Client: The target is a GreA/GreB family elongation factor from Cytophagales: MEASASFVQINKKSKSNNYTIMKYNQIILEEMEFQFIQNLVKKFLASDETQNEAWIIKLTNELSNAIVKRENEMPVDVIKIGSKVDVETPYGRRNNIILVKPTEKNINENKISLLSPMGSALIGYAKGDEVDWDLPKGKSTIKILNVVN

The starting design is a 71-residue minibinder: MTKEELKELYELSKNMTSDQFEDFIFIFQNLLQKAKEERGKLTEDEEKLLKAFSGGRKALKYALKKILEEQ

Co-folded model of the target and the binder:
């Protein structure tokens, strides 16, 4: 219909320009988390186990363009370490994901590692954003439904 | 789960890195949850997969392989 055609046309235009839905146009990170994540990525890339995975390359690029803010300046709808997040994926909706440091991951407590394809896709994005989720078979899209900080 | 879904998950698991394992577990949990909601219970194979979660990456990958081989 006309409304559906307009939505499809917007998505087509965004796809043609490789544009995703991203409220703040860049990821936003708190100062201490920015430094922590930079060090974490540097260590990961230095390891012999690195395979030039798309998700780590994407995160590296996003860090280079990140807006870095003090904690009291962080928007309330941006995902941080410790955030509780609800998402929609092609495999289903997942509520109450807790984004954590790699050493704190725990599947039974719904704690996912920041240094994973999904965790790296979420950090610094906002409620309502659509982000790429890089899997070995191909890319999927995650929609961020809610963020609780 | 269909046999096609199991094959896809196994193919994903063959080249899965340790950093991708958490996403793989999420996909599995959602597929098993969906199956349970649709049928009211899990099959024997699906129960094996659910139990394999606690055994980690190797246990889950082994369980998938064994289920597909029993075809």
């Amino acid at each position: 219909m006309e409304a559906s055609a307009s939505f499809v046309q917007i998505n087509k235009k965004s796809k043609s320009n490789n544009y995703t839905i991203m409220k703040y146009n860049q990821i936003i990170l708190e100062e201490m988390e920015f430094q922590f994540i930079q060090n974490l990525v540097k260590k990961f890339l230095a390891s012999d186990e690195t395979q030039n995975e798309a998700w780590i390359i994407k995160l590296t690029n996003e860090l280079s363009n990140a807006i870095v803010k003090r904690e009291n300046e962080m928007p309330v709808d941006v995902i941080k370490i410790g955030s509780k997040v609800d998402v929609e994926t092609p495999y289903g909706r997942r509520n109450n994901i807790i984004l954590v440091k790699p050493t704190e991951k725990n599947i039974n407590e719904n704690k996912i590692s920041l240094l994973s394809p999904m965790g790296s896709a979420l950090i610094g994005y906002a409620k309502g954003d659509e982000v790429d989720w890089d899997l070995p078979k191909g890319k999927s899209t995650i929609k961020i439904l809610n963020v609780v900080n | 789960m269909t046999k096609e879904e199991l094959k896809e998950l196994y193919e994903l698991s063959k080249n899965m890195t340790s950093d991708q394992f958490e996403d793989f577990i999420f996909i599995f949990q959602n597929l098993l949850q969906k199956a349970k909601e649709e049928r009211g219970k899990l099959t024997e194979d699906e129960e094996k997969l659910l139990k394999a979660f606690s055994g980690g990456r190797k246990a889950l990958k082994y369980a998938l392989k064994k289920i597909l081989e029993e075809q």

How does it sit on the target?

Consultant: All the structures and binding effects here are computed predictions, not measurements. The binder's second helix supplies most of the interface. Its Asp23 lies against target Pro117, Met118 and Trp133, while its Phe26 and Ile27 cover a patch that includes target Tyr91 and Arg94. In the preceding loop, binder Asp19 rests on target Phe44 and Trp55, near the like-charged target Glu53. From the binder's first helix, Leu12 meets target Pro136 and Glu8 forms a salt bridge with target Lys137.

Client: What happens with D23L and Q29N, both in the second helix?

Consultant: The pair is predicted to impair binding. Binder Asp23 hydrogen-bonds to target Trp133 and the backbone of target Met118, which a leucine side chain cannot do, whereas binder Gln29 only grazes target Ile107. Losing those bonds is a plausible cause, but the replacements come together and the candidate cannot be placed reliably.

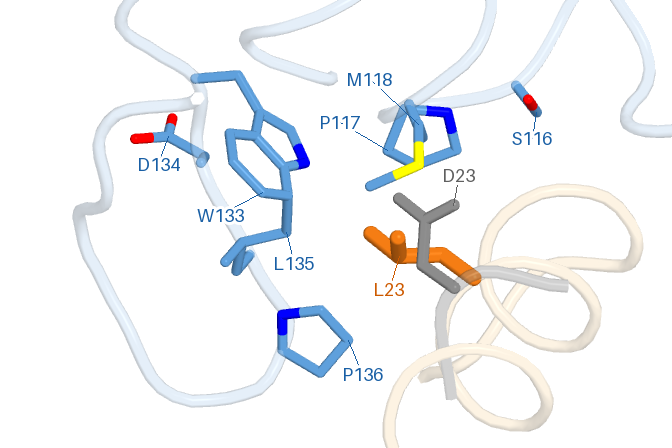
D23L is shown with the old side chain in gray, the new one in orange and target residues, including Pro117, Met118 and Trp133, in blue. These views use one predicted model apiece and draw its polar contacts as dashes; the text follows the consensus of the predictions, so the two can differ.

Client: And F26E, in the same helix?

Consultant: Predicted binding is reduced. Binder Phe26 lies against target Arg94 and Met118. Glutamate could in principle pair with the arginine, but no dependable pose emerges, and a charge is probably a poor substitute for the ring's broad nonpolar surface.

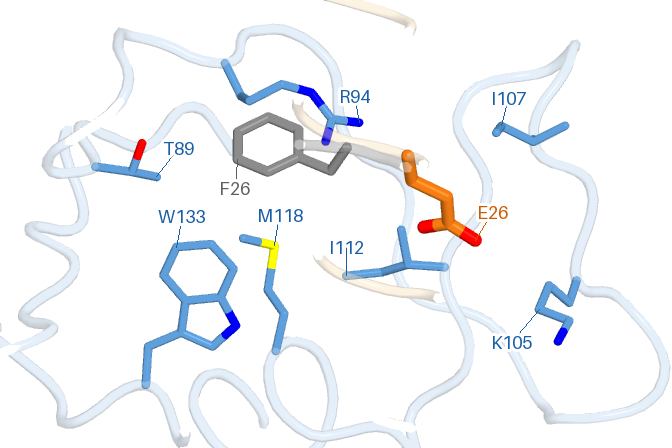
F26E is shown among target residues including Arg94, Met118 and Trp133.

Client: How about Q20I with F26N?

Consultant: This candidate underperforms in silico, so the starting design remains the running best. Binder Gln20 normally touches target Pro117 and Pro136, and the small, polar asparagine is unlikely to cover target Met118 as binder Phe26 does. The new arrangement is uncertain, and either replacement could be responsible.

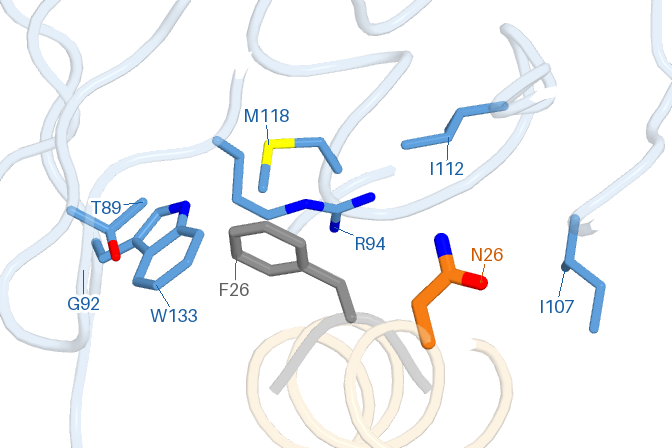
F26N is shown with target Thr89, Arg94, Ile112 and Met118 among its neighbors.

Client: What does L12F do in the first helix?

Consultant: It is predicted to improve binding. Binder Leu12 touches target Pro136, and phenylalanine keeps that contact while reaching target Leu135. The larger ring seems to cover this nonpolar stretch better, although binder Glu22 loses its salt bridge to target Lys105. L12F is carried forward in the running best.

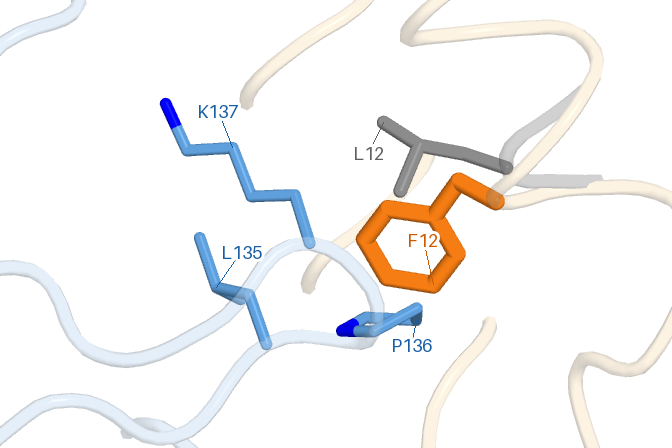
L12F is shown beside target Leu135, Pro136 and Lys137.

Client: What about I27A in the second helix?

Consultant: It is expected to reduce affinity sharply. Binder Ile27 nestles against target Tyr91, Trp133 and Leu135. The candidate has no trustworthy pose, but alanine's lone methyl group probably leaves that hydrophobic patch unfilled.

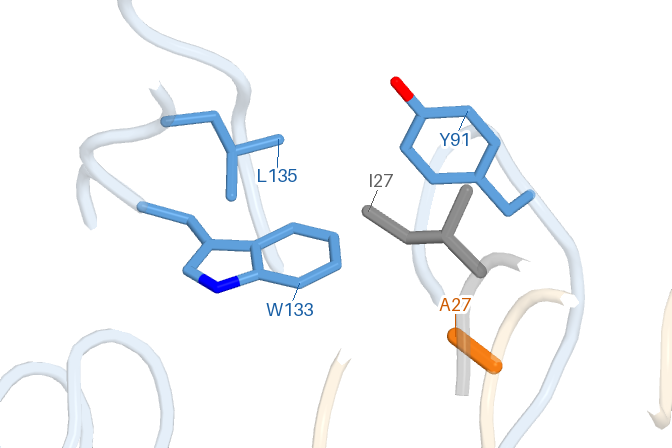
I27A is laid onto the earlier design's pose, with target Tyr91, Trp133 and Leu135.

Client: Suppose E8H in the first helix comes with D19R in the loop?

Consultant: Together they are predicted to impair binding. Binder Glu8 has a salt bridge to target Lys137 and a hydrogen bond to target Tyr91, while histidine merely brushes that tyrosine. Binder Arg19 stays on target Phe44 and Trp55 and adds a salt bridge to target Glu49, but the binder shifts and its Gln20 leaves target Pro117. The new charge pair apparently fails to offset the losses.

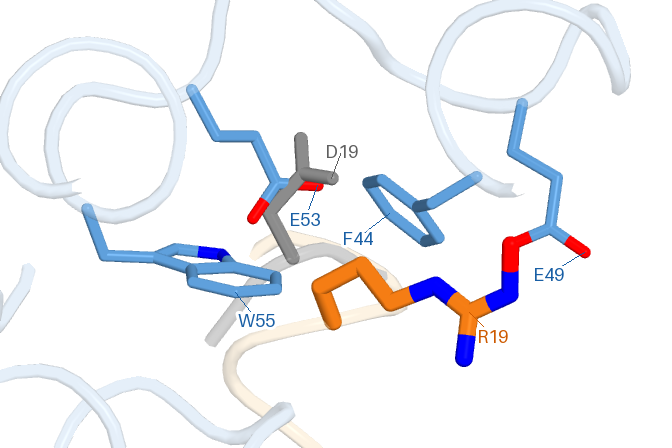
D19R is shown with target Phe44, Glu49, Glu53 and Trp55, the old binder laid onto the new pose.

Client: How does S18Y in the loop fare?

Consultant: It underperforms badly in silico. Binder Ser18 has only a glancing contact with target Lys105, and the tyrosine candidate cannot be positioned with confidence, so the contacts do not explain the drop. The loop may have trouble accommodating a bulky ring.

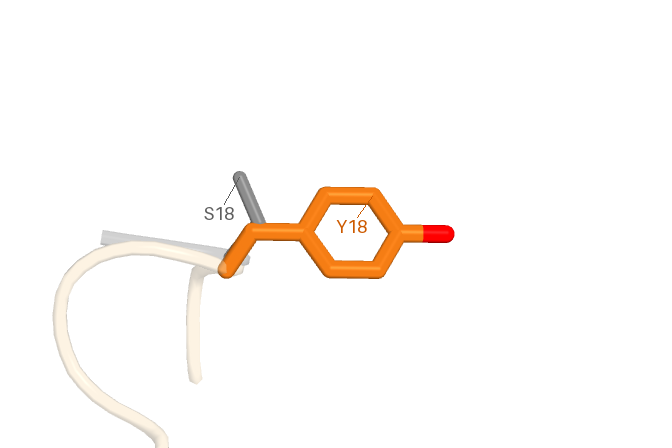
S18Y is shown with no target residue close enough to be drawn.

Client: And L31V, farther along the second helix?

Consultant: Predicted binding is greatly reduced. Binder Leu31 leans on target Tyr91. Valine is shorter and less favorable in helices, so it may miss the ring or unsettle the helix, though there is no reliable pose to confirm either.

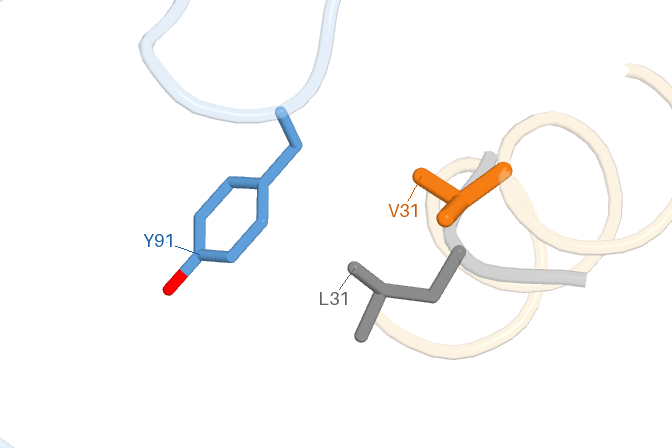
L31V is laid onto the earlier design's pose beside target Tyr91.

Client: What comes of D19F in the loop?

Consultant: It is expected to enhance affinity. Binder Phe19 keeps the aspartate's contacts with target Phe44 and Trp55 and extends to target Leu115. An aromatic ring plausibly suits that hydrophobic cluster better than a carboxylate does. Elsewhere, binder Thr17 meets target Thr50, and binder Asn30 gains a hydrogen bond to target Arg94. The running best now carries L12F and D19F.

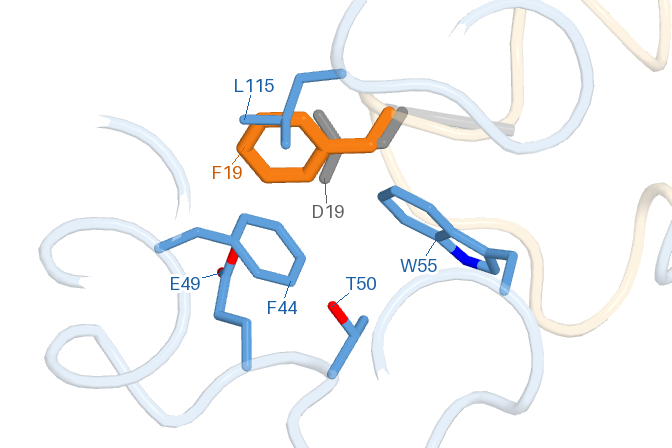
D19F is shown with target Phe44, Glu49, Thr50, Trp55 and Leu115.

Client: What if F12R is combined with F26Y?

Consultant: That is predicted to impair binding severely. Binder Phe12 rests on target Pro136, and binder Phe26 now sits among target Thr89, Arg94, Met118 and Trp133. Arginine brings charge to a nonpolar contact, and tyrosine adds a hydroxyl that may not fit. With the pose unresolved, neither can be singled out.

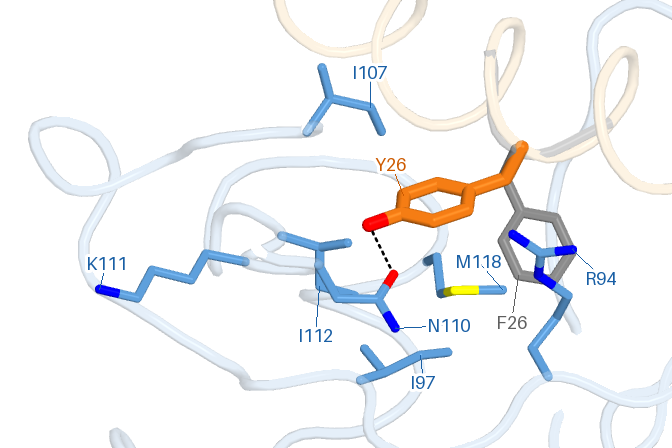
F26Y is shown near target residues including Arg94, Ile97, Ile112 and Met118.

Client: And E22L with F26M, both in the second helix?

Consultant: Expected affinity falls steeply. Binder Glu22 touches target Lys105 and hydrogen-bonds to the backbone of target Ser113. Leucine cannot make that bond, and methionine lacks the flat, rigid face of binder Phe26. Both losses could matter, but the candidate's placement is uncertain.

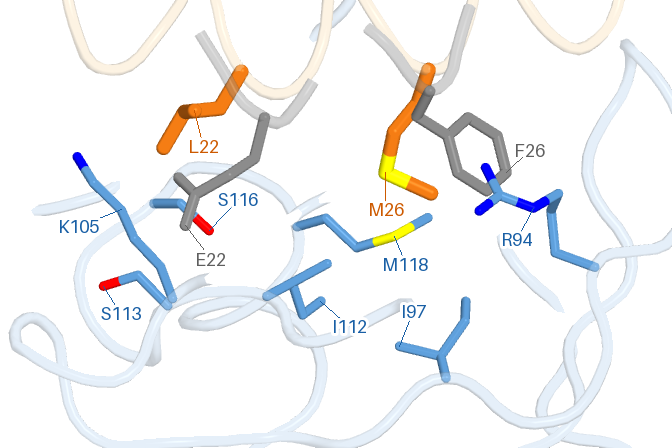
F26M and E22L are shown with target residues including Arg94, Lys105, Ser113 and Met118.

Client: How does I25K, in that helix, compare?

Consultant: Predicted binding is essentially unchanged. Like the isoleucine, binder Lys25 lies against target Ile107, presumably through its hydrocarbon stem. The pose shifts and trades contacts: target Lys137, for example, packs against binder Phe12 instead of binder Glu8. The running best keeps Ile25.

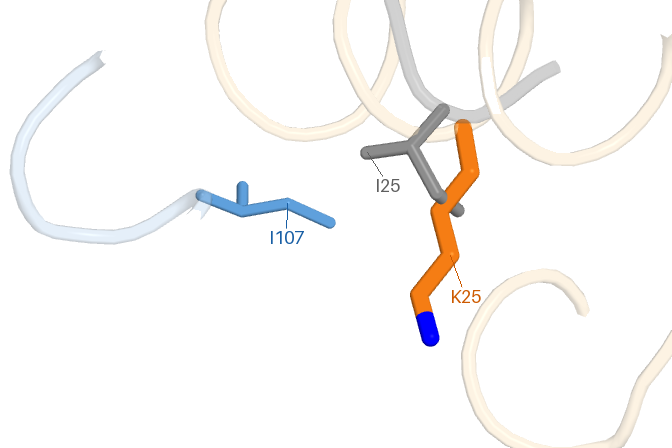
I25K is shown next to target Ile107.

Client: What about S18K in the loop?

Consultant: This candidate underperforms in silico. Where serine hardly reaches the target, binder Lys18 forms a salt bridge with target Glu49. However, amid other rearrangements, binder Phe19 loses target Leu115 and binder Gln20 moves from target Pro117 to Pro136. The salt bridge may come at the expense of neighboring packing.

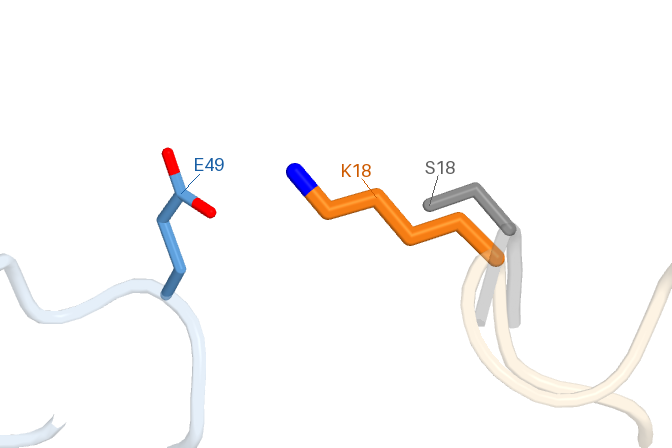
S18K is shown with target Glu49, the old binder laid onto the new pose.

Client: And N30E in the second helix?

Consultant: It is expected to reduce affinity. Binder Asn30 touches target Tyr91 and hydrogen-bonds to target Arg94. In a shifted pose, glutamate simply lies against the arginine, with no salt bridge despite their opposite charges. The shorter, neutral amide appears to fit better.

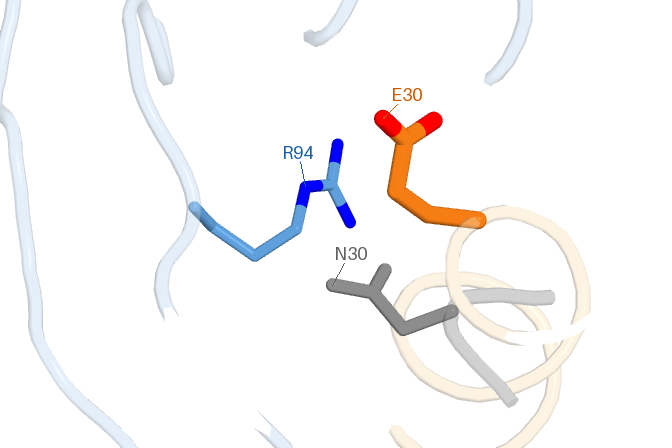
N30E is shown with target Arg94, the old binder laid onto the new pose.

Client: What do F19W and N30Y do together?

Consultant: Predicted binding is reduced. Binder Trp19 retains target Phe44 and Trp55 but exchanges target Leu115 for Glu53 and Pro117. Binder Tyr30 rests against target Arg94 without the asparagine's hydrogen bond or its contact with target Tyr91. The binder shifts, perhaps to accommodate the larger rings, whose separate effects are unknown.

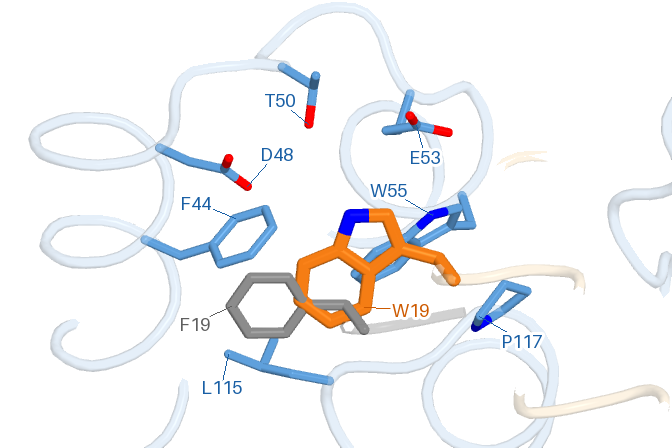
F19W is shown among target residues including Phe44, Glu53, Trp55, Leu115 and Pro117.

Client: How about T17H and F19M, both in the loop?

Consultant: They are predicted to impair binding. Binder Met19 reaches target Phe44, Trp55 and Leu115 just as phenylalanine does, while binder His17 only skims target Thr50, where threonine sits more closely. Either that looser contact or the missing phenylalanine ring could account for the result.

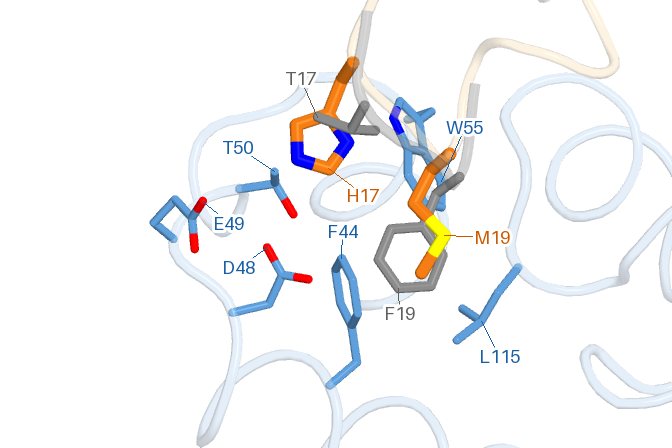
F19M and T17H are shown with target residues including Phe44, Thr50, Trp55 and Leu115.

Client: And T17N in the loop with E22Q in the second helix?

Consultant: This candidate outperforms the running best in silico, and both replacements are kept. Binder Asn17 trades threonine's contact with target Thr50 for a hydrogen bond to target Glu53. Binder Gln22 leaves target Lys105, settles against target Ile112 and Ser113, keeps the bond to the latter's backbone and adds one to target Ser116. An amide can both donate and accept hydrogen bonds, which may suit these sites. Binder Phe26 also gains target Ile97 and Ile112, and binder Asn30 bonds to the backbone of target Gly92. The credit belongs to the pair.

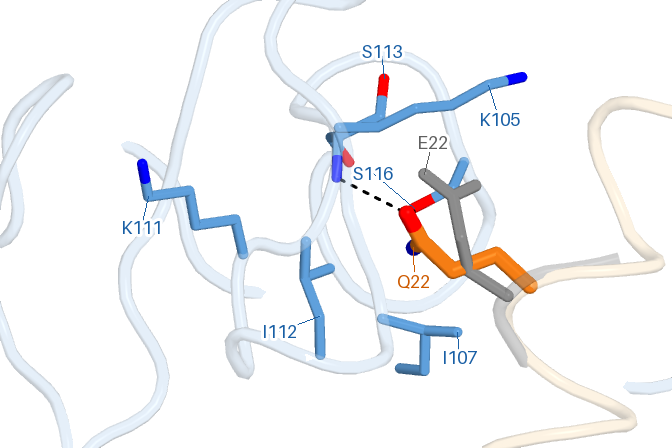
E22Q is shown with target residues including Lys105, Ile112, Ser113 and Ser116.

Client: Which design ranks highest overall?

Consultant: The one carrying L12F, T17N, D19F and E22Q. Its predicted binding is far better than the starting design's, and its interface is modelled with confidence. Its sequence is: MTKEELKELYEFSKNMNSFQFQDFIFIFQNLLQKAKEERGKLTEDEEKLLKAFSGGRKALKYALKKILEEQ

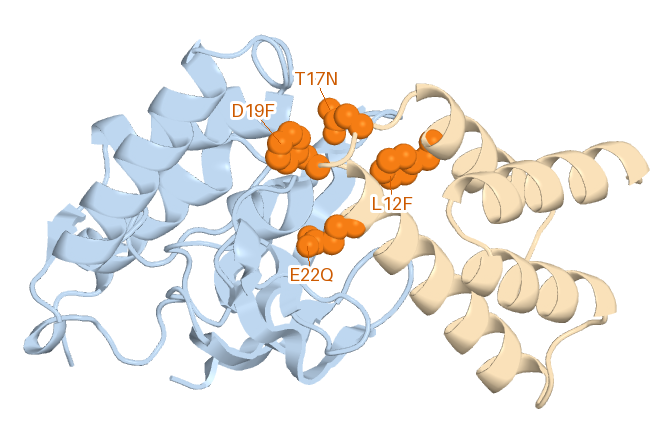
The whole final complex is shown with the target in pale blue, the binder in pale orange and the side chains that differ from the start as orange spheres.

Client: So what does this target want from a binder?

Consultant: The predictions favor a hydrophobic core on the binder's second helix: Phe26 against target Met118 and its neighbors, Ile27 against target Tyr91, Trp133 and Leu135, and Leu31 against target Tyr91. They also favor flanking aromatic rings, with binder Phe12 at target Pro136 and binder Phe19 at target Phe44, Trp55 and Leu115.

Around these, the best candidate places hydrogen-bonding side chains. The binder's Asp23 engages target Met118 and Trp133, its Asn30 target Arg94, its Gln22 target Ser113 and Ser116, and its Asn17 target Glu53, while its Glu8 pairs with target Lys137. Of these polar positions, only 30 is varied alone.

The predictions argue against shortening binder Ile27 or Leu31 and against enlarging binder Ser18 or Asn30. Every candidate lacking Phe26 also ranks lower, though most carry another replacement. Binder position 25 tolerates lysine, but neither candidate that adds a salt bridge to target Glu49 comes out ahead, so the predictions favor preserving close packing and hydrogen bonds over adding charge.